# Designing a minibinder against a DUF1214 domain-containing protein

The target was a DUF1214 domain-containing protein from Alphaproteobacteria.

Target sequence: MGGLGALPLDEATYLRSGGEKGVPFDGRRKWRMHFPPGGDLPCDAFWSLSMYEPTPLGEFFFVRNELDRFAIGDRSPGLRRNADGSLDIWIGADNPGPDRGANWLPAPPGPFHLFPCAYLPRIDQLEGRMPVPHPGTYDD

Starting binder sequence: PSEEAYQRVNKMLENPKLARQVVADIRMKLDMGRKGNPNMSDEEIIDQVADHKVSKFRGVFDDDELAGLREIIIAELREYIASQ

Structure prediction before any mutation:
């Protein structure tokens, strides 16, 4: 009886690590989530990427940040797309700079988890699992 | 929130697939929050779940509609707890 009490994997998933080596997410590092052109989560309504801080008891809650920004998605006001149609979401505890601020999802200065979710997902394009680009670390 | 804002939010939530996605997620997050925060009251957990969920709709709904959505989520979570 899979999936009772949880969203199915074609709607949402939890991400806990990134990059080729599966480095655990930590907001003290700089992370970039890159959606190639046309690579948004496939959905008829909208998608969101939510930030969660794990607790010692294993469950997740949003931690307040200077922007009170707990999620970012395709409908976020002021979201900027690159000239080629791709999209970058910048994730970390530190402000990534003025040109990236509209695309910044603040993280705690420690472990974090991400929850990408597609609303009214186009199931025929998901192949049973949401195709989420995994964030990798970056340096300026 | 205005009656018009409530009506617009409720109109969107009449889509049963979307409503299920919203309701299933907030119930799961409530259950996760209660388990992970045993010293936090149910009302505090409800408020945090509502704030998190409403933030996902920023840009989909305006501020008045988001306030209406928040009230709907709170009512749903209170009913969920009462049914357990």
């Amino acid at each position: 009886m899979g999936g009772l009490g949880a969203l199915p994997l074609d709607e949402a998933t939890y991400l806990r690590s990134g990059g080729e080596k599966g480095v655990p997410f930590d907001g003290r590092r700089k992370w970039r989530m890159h959606f190639p052109p046309g690579g948004d989560l496939p959905c008829d309504a909208f998608w969101s990427l939510s930030m969660y801080e794990p607790t010692p008891l294993g469950e997740f809650f949003f931690v307040r940040n200077e922007l009170d920004r707990f999620a970012i998605g395709d409908r976020s006001p002021g979201l900027r797309r690159n000239a080629d149609g791709s999209l970058d979401i910048w994730i970390g505890a530190d402000n990534p700079g003025p040109d990236r601020g509209a695309n910044w999802l603040p993280a705690p200065p420690g472990p974090f988890h991400l929850f990408p979710c597609a609303y009214l997902p186009r199931i025929d394009q998901l192949e049973g699992r949401m195709p989420v680009p995994h964030p990798g670390t970056y340096d300026d | 929130p205005s009656e018009e804002a409530y009506q617009r939010v409720n109109k969107m939530l009449e889509n049963p697939k979307l409503a299920r996605q919203v309701v299933a997620d907030i119930r799961m997050k409530l259950d996760m929050g209660r388990k992970g925060n045993p010293n936090m009251s149910d009302e505090e957990i409800i408020d945090q779940v509502a704030d998190h969920k409403v933030s996902k709709f920023r840009g989909v709904f305006d501020d008045d509609e988001l306030a209406g959505l928040r009230e709907i989520i709170i009512a749903e979570l209170r009913e969920y707890i009462a049914s357990q």

All structures and binding effects described here were computed rather than measured.

## Around target Y119 and R75

The predicted consequence of Q21E was much weaker binding than for the starting design. Q21, on the binder's second helix, had hydrogen-bonded to target E11 and to the backbone of target A118 and L120. Glutamate only grazed target Y119 and L120, and binder L18 also lost its packing on L120. A carboxylate cannot donate hydrogen bonds as an amide does, and E11 would repel it, which probably explains the loss.

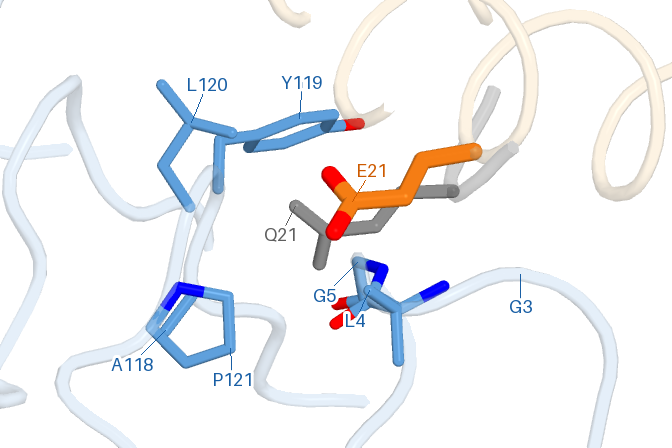
Q21E near target A118, Y119 and L120, with the old side chain in gray, the new one in orange and target residues in blue. In every panel, a dashed line is a polar contact in that particular model; the text counts only contacts that most of the models share.

Predicted binding for K53Q, on the third helix, was stronger than for the starting design, and the edit was kept. Both side chains hydrogen-bonded to target Y119, but with glutamine present, binder D25 and K56 also engaged that tyrosine, while binder K29 and V49 lost some packing. Removing the long, charged lysine may have let its neighbours settle around the ring.

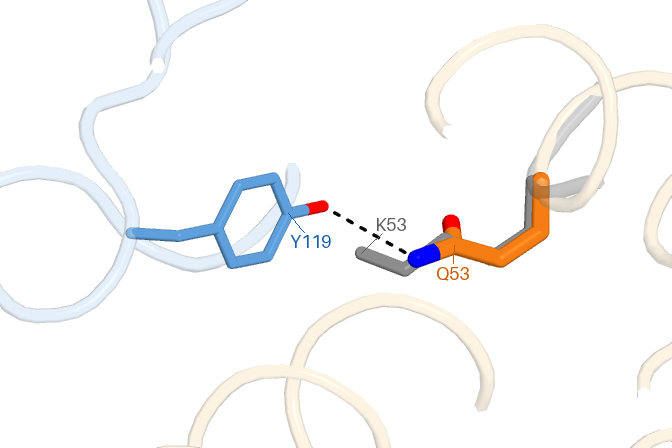
K53Q beside target Y119.

G59A, compared with the best design so far, was predicted to reduce affinity sharply. This glycine, in the loop after the third helix, had barely reached target R75 and P77. Alanine packed against R75, but the binder shifted, V60 lost its own contact with R75, and R58 lost a hydrogen bond to the backbone of target D68. The loop may need glycine's backbone freedom, or lack room for a side chain.

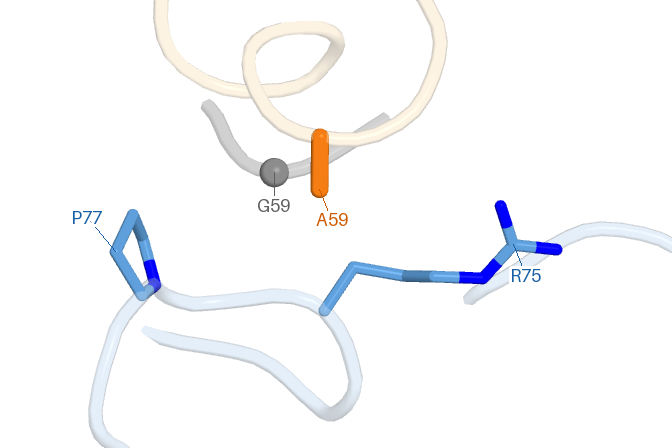
G59A with target R75 and P77.

The expected effect of N15D/K17G/G33L/R58K on affinity was detrimental. Binder D15 still lay against target L120, but G17 gave up most of the lysine's contact there. L33 gained packing on target F62, and K58 reproduced the arginine's contacts with target D68 and P77. Glycine could have loosened the second helix, though no single edit can be blamed.

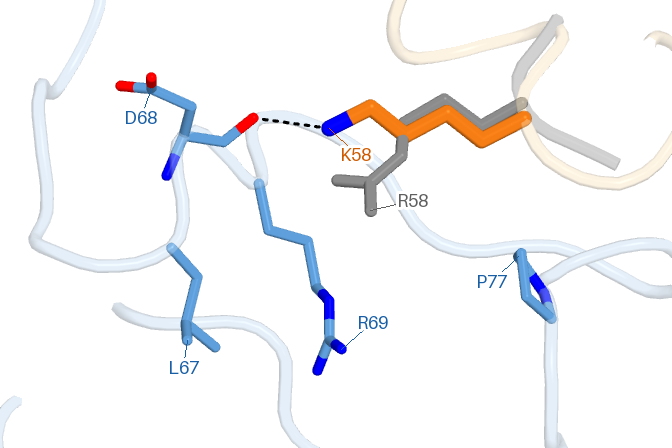
R58K with target D68, R69 and P77.

For this binder, N15W was predicted to hinder binding. Position 15 sits in the loop before the second helix, where asparagine and tryptophan both packed on target L120. The large ring found no additional partner, but the contacts do not explain why it did worse.

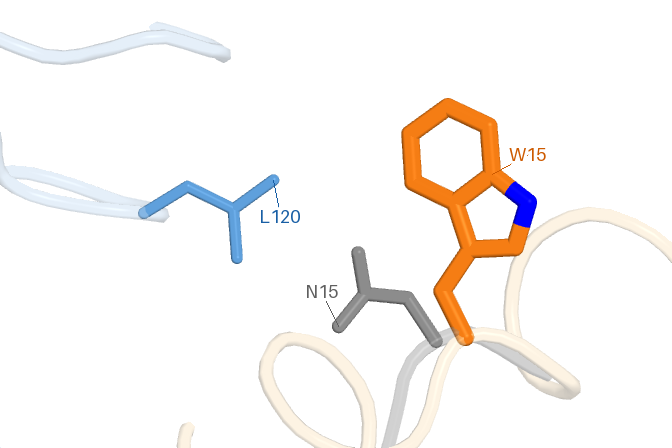
N15W beside target L120.

## The aromatic surface from target F46 to F62

The V49A variant was modelled to bind more strongly than the best design so far, and it was carried forward. Valine, on the third helix, had only brushed target F62, whereas alanine packed against it. New hydrogen bonds ran from binder K29 to target Y52, and from binder H52 and S55 to the backbone of target M51 and A71, respectively. A smaller side chain that favors helices plausibly let this one sit closer.

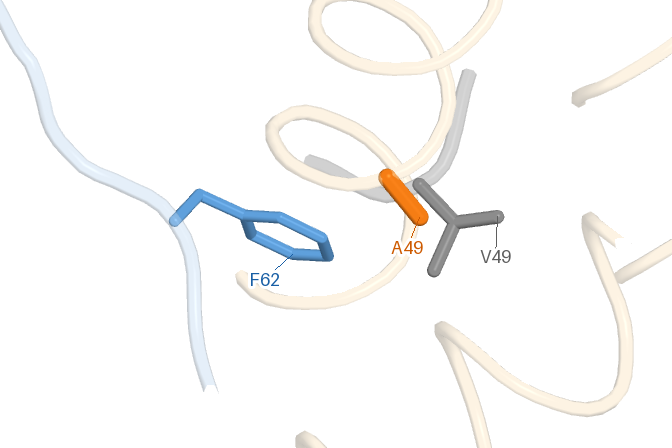
V49A beside target F62.

The predicted consequence of Q48R was essentially unchanged binding, so the edit was not kept. Both side chains lay against target F61 and F62 from the third helix, suggesting that their aliphatic stems mattered more than their polar tips.

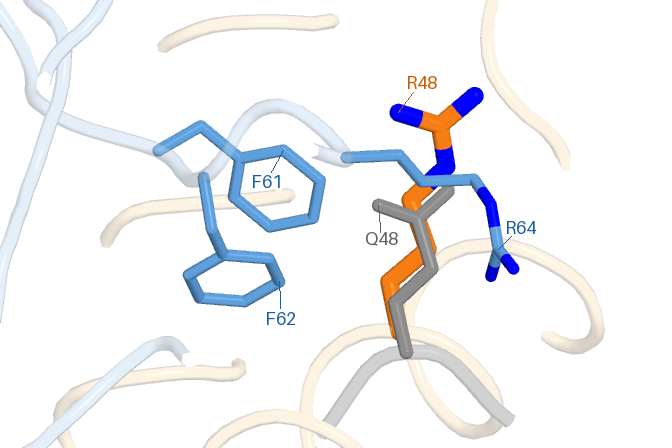
Q48R with target F61, F62 and R64.

Predicted binding for A19Y/K56E/R58K/V60F was about level with the best design so far, which stayed in place. Binder position 19 made no steady contact either way. E56, on the third helix, kept the lysine's hydrogen bond to target Y119 and added bonds to target S48 and S50. In the following loop, F60 extended its packing to target A45, while K58 lost the backbone bond to target D68. Gains and losses may have cancelled.

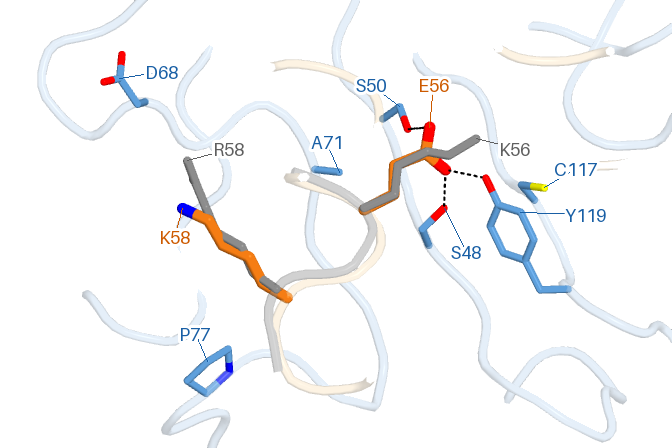
K56E and R58K with target S48, S50, D68, P77 and Y119.

F57L, compared with the best design so far, was predicted to reduce affinity. Leucine still packed on target F46 at the end of the third helix, but binder K29 and H52 lost their hydrogen bonds to the target, and binder M32 came off target F60. The phenyl ring may help position the binder in a way that the smaller leucine could not.

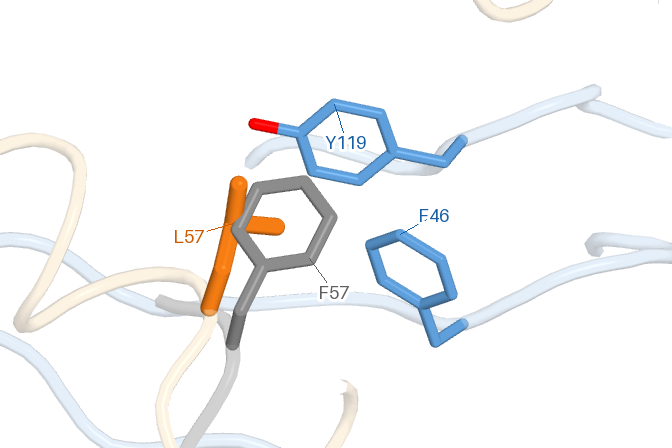
F57L with target F46 and Y119.

The expected effect of L18Y/K29N/R58E/G59N on affinity was strongly detrimental. On the second helix, Y18 gained packing on target A45 and F46, and N29 kept the hydrogen bond to target Y52. In the loop, E58 lost the bond to the backbone of target D68, while N59 bonded to that of target R75. Binder H52 also lost its contacts with target M51 and Y52. Given G59A, replacing the glycine is a reasonable suspect, but this design did not isolate it.

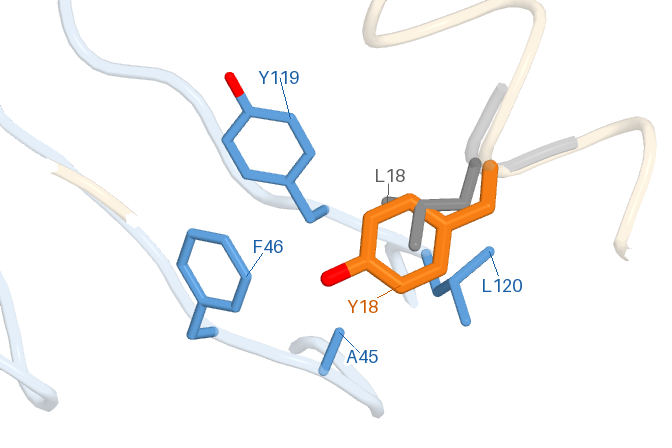
L18Y with target A45, F46, Y119 and L120.

## The polar site at target S48, S50 and Y119

For this binder, D25N/K35R/Q48R/K56E was predicted to help binding, and the whole set was kept. Binder N25 preserved the hydrogen bond to target Y119. R35 gave up the lysine's packing on target E59, and R48 stayed on target F61 and F62 despite the like charge of target R64 nearby. E56 again bonded to target S48, S50 and Y119, whose hydroxyls suit a carboxylate. That network is an attractive explanation, but K56E was never tested alone and had earlier been part of a set that gave no gain.

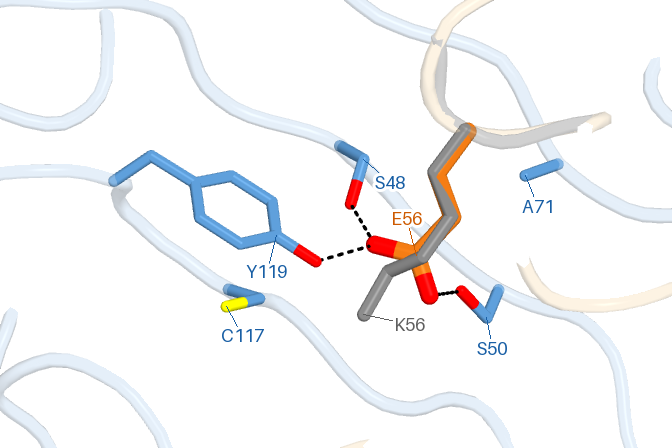
K56E with target S48, S50, A71 and Y119.

The Q53M variant was modelled to bind about as strongly as the best design so far and was not adopted. Methionine lost the hydrogen bond to target Y119 and hardly touched the ring. That bond therefore looked dispensable, consistent with K53Q having helped mainly by removing the lysine.

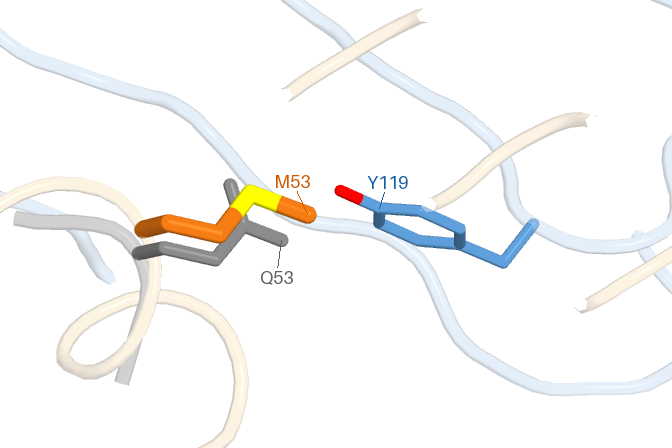
Q53M beside target Y119.

## Target Y52, E59 and the surrounding loops

The predicted consequence of H52F was little change in binding, and the histidine stayed. Phenylalanine could not make the hydrogen bond to the backbone of target M51, but it kept the packing on target Y52 and F70 and traded target F61 for F62 and V63. Either ring seemed able to fill this largely aromatic site.

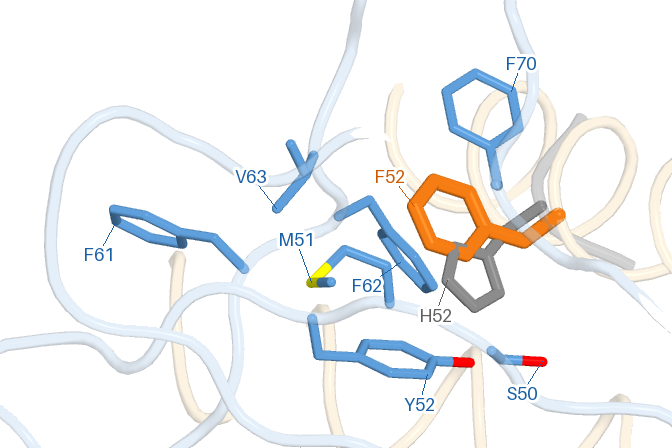
H52F among target M51, Y52, F61, F62, V63 and F70.

Predicted binding for M32R was about level with the best design so far, so it too was left out. Methionine, on the second helix, had packed on target Y14, Y52 and E59. Arginine instead formed a salt bridge with E59 and leaned on target F60, apparently a roughly even exchange.

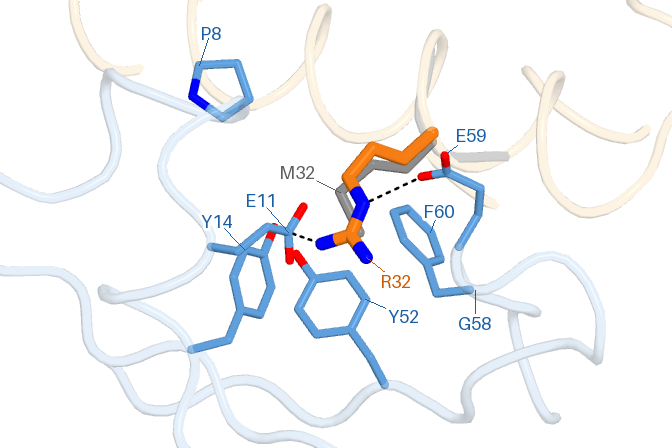
M32R with target Y14, Y52, E59 and F60.

R58K, compared with the best design so far, was predicted to preserve affinity and was not kept. The arginine now only skimmed the target, while lysine hydrogen-bonded to the backbone of target D68. A bond at such an exposed edge probably competes with water and adds little.

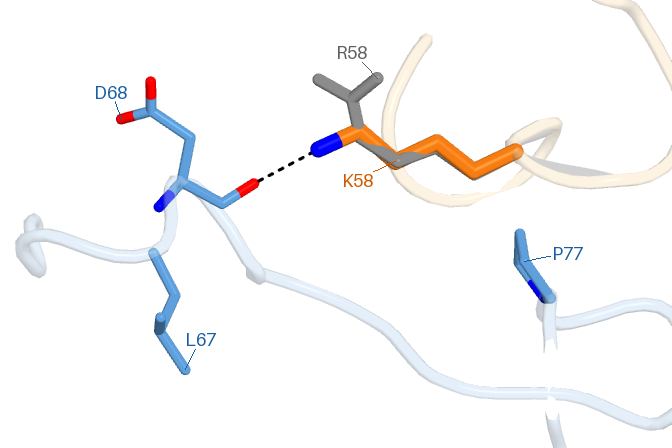
R58K with target L67, D68 and P77.

No real effect on affinity was expected from N37M, and the asparagine stayed. This residue, in the loop between the second and third helices, moved its packing from target F60 to F61. The greasier side chain seems merely to have changed partners.

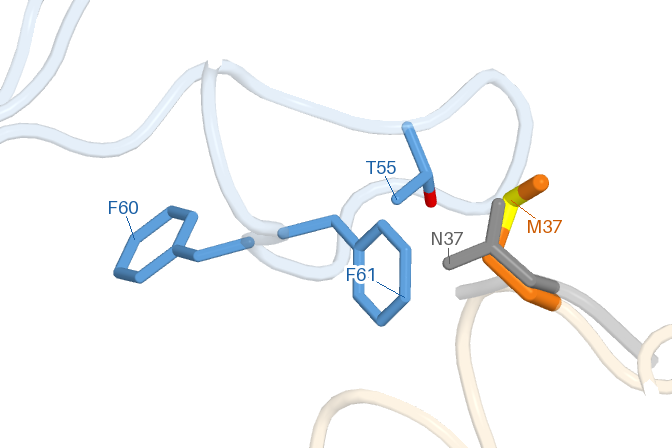
N37M with target T55, F60 and F61.

For this binder, R35E/R48K/Q53M/F57K was predicted to hinder binding severely. Binder position 35 remained marginal, K48 still packed on target F61 and F62, and M53 had no steady contact. K57 lay on target F46 and bonded to target Y119, but binder N15, M28 and H52 lost contacts with target L120, F115 and M51, respectively. Since Q53M alone was tolerated and F57L was not, losing the phenylalanine is a likely but unproven cause.

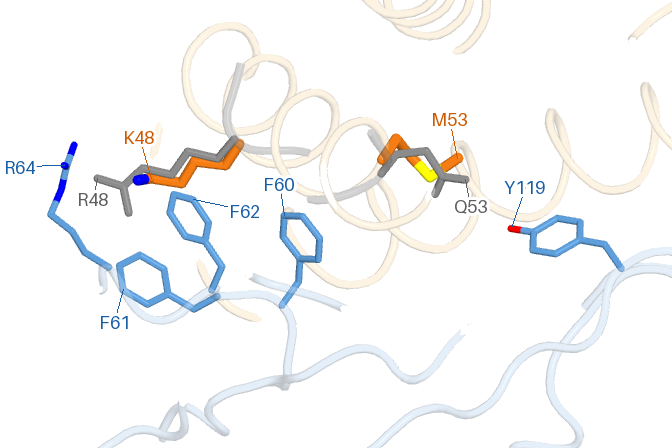
R48K and Q53M with target F61, F62, R64 and Y119.

The Q7A/K17R/N25D/R48Q variant was modelled to bind about as strongly as the best design so far and did not replace it. Position 7, on the first helix, stayed clear of the target, and R17 packed on target L120. D25 kept the hydrogen bond to target Y119, while Q48 packed on target F62 and R64 without the charge repulsion. Restoring the original residues at 25 and 48 at no net cost hints that neither edit drove the earlier gain, although the accompanying edits could mask an effect.

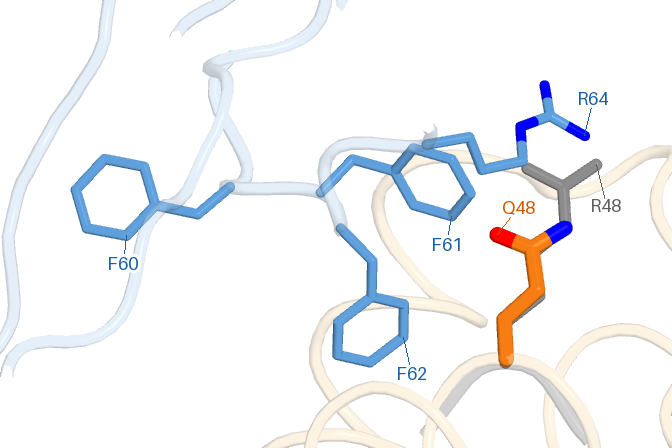
R48Q with target F60, F61, F62 and R64.

## What this target wants from a binder

The best design overall carried D25N/K35R/Q48R/V49A/K53Q/K56E. It was predicted to bind far better than the starting design, with a confidently modelled interface.

Its sequence: PSEEAYQRVNKMLENPKLARQVVANIRMKLDMGRRGNPNMSDEEIIDRAADHQVSEFRGVFDDDELAGLREIIIAELREYIASQ

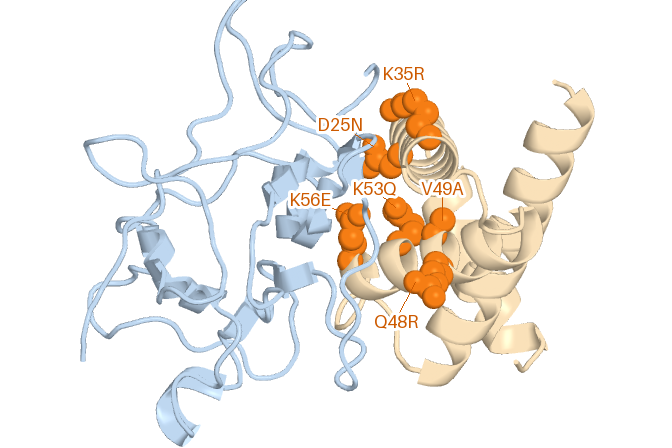
The whole final complex, with the target in pale blue, the binder in pale orange and side chains that differ from the start as orange spheres.

The predictions favor a binder that surrounds target Y119 with polar groups and covers the neighbouring aromatic surface. Binder position 21 is best left as a glutamine that can donate hydrogen bonds to the backbone of target A118 and L120. Position 53 favors an uncharged side chain, glutamine or methionine, over lysine. Asparagine or aspartate at 25 can bond to Y119, and glutamate at 56 suits the hydroxyls of target S48, S50 and Y119, though its separate contribution is unknown.

On the aromatic surface, the predictions favor a small alanine at binder position 49 near target F61 and F62, a ring at 52 against target Y52 and F70, and phenylalanine at 57 on target F46. Positions 32, 37, 48 and 58 tolerated the single edits tried, and a new salt bridge or hydrogen bond there brought no predicted gain. The changes to avoid are an acid at 21, tryptophan at 15, loss of the ring at 57 and replacement of the glycine at 59.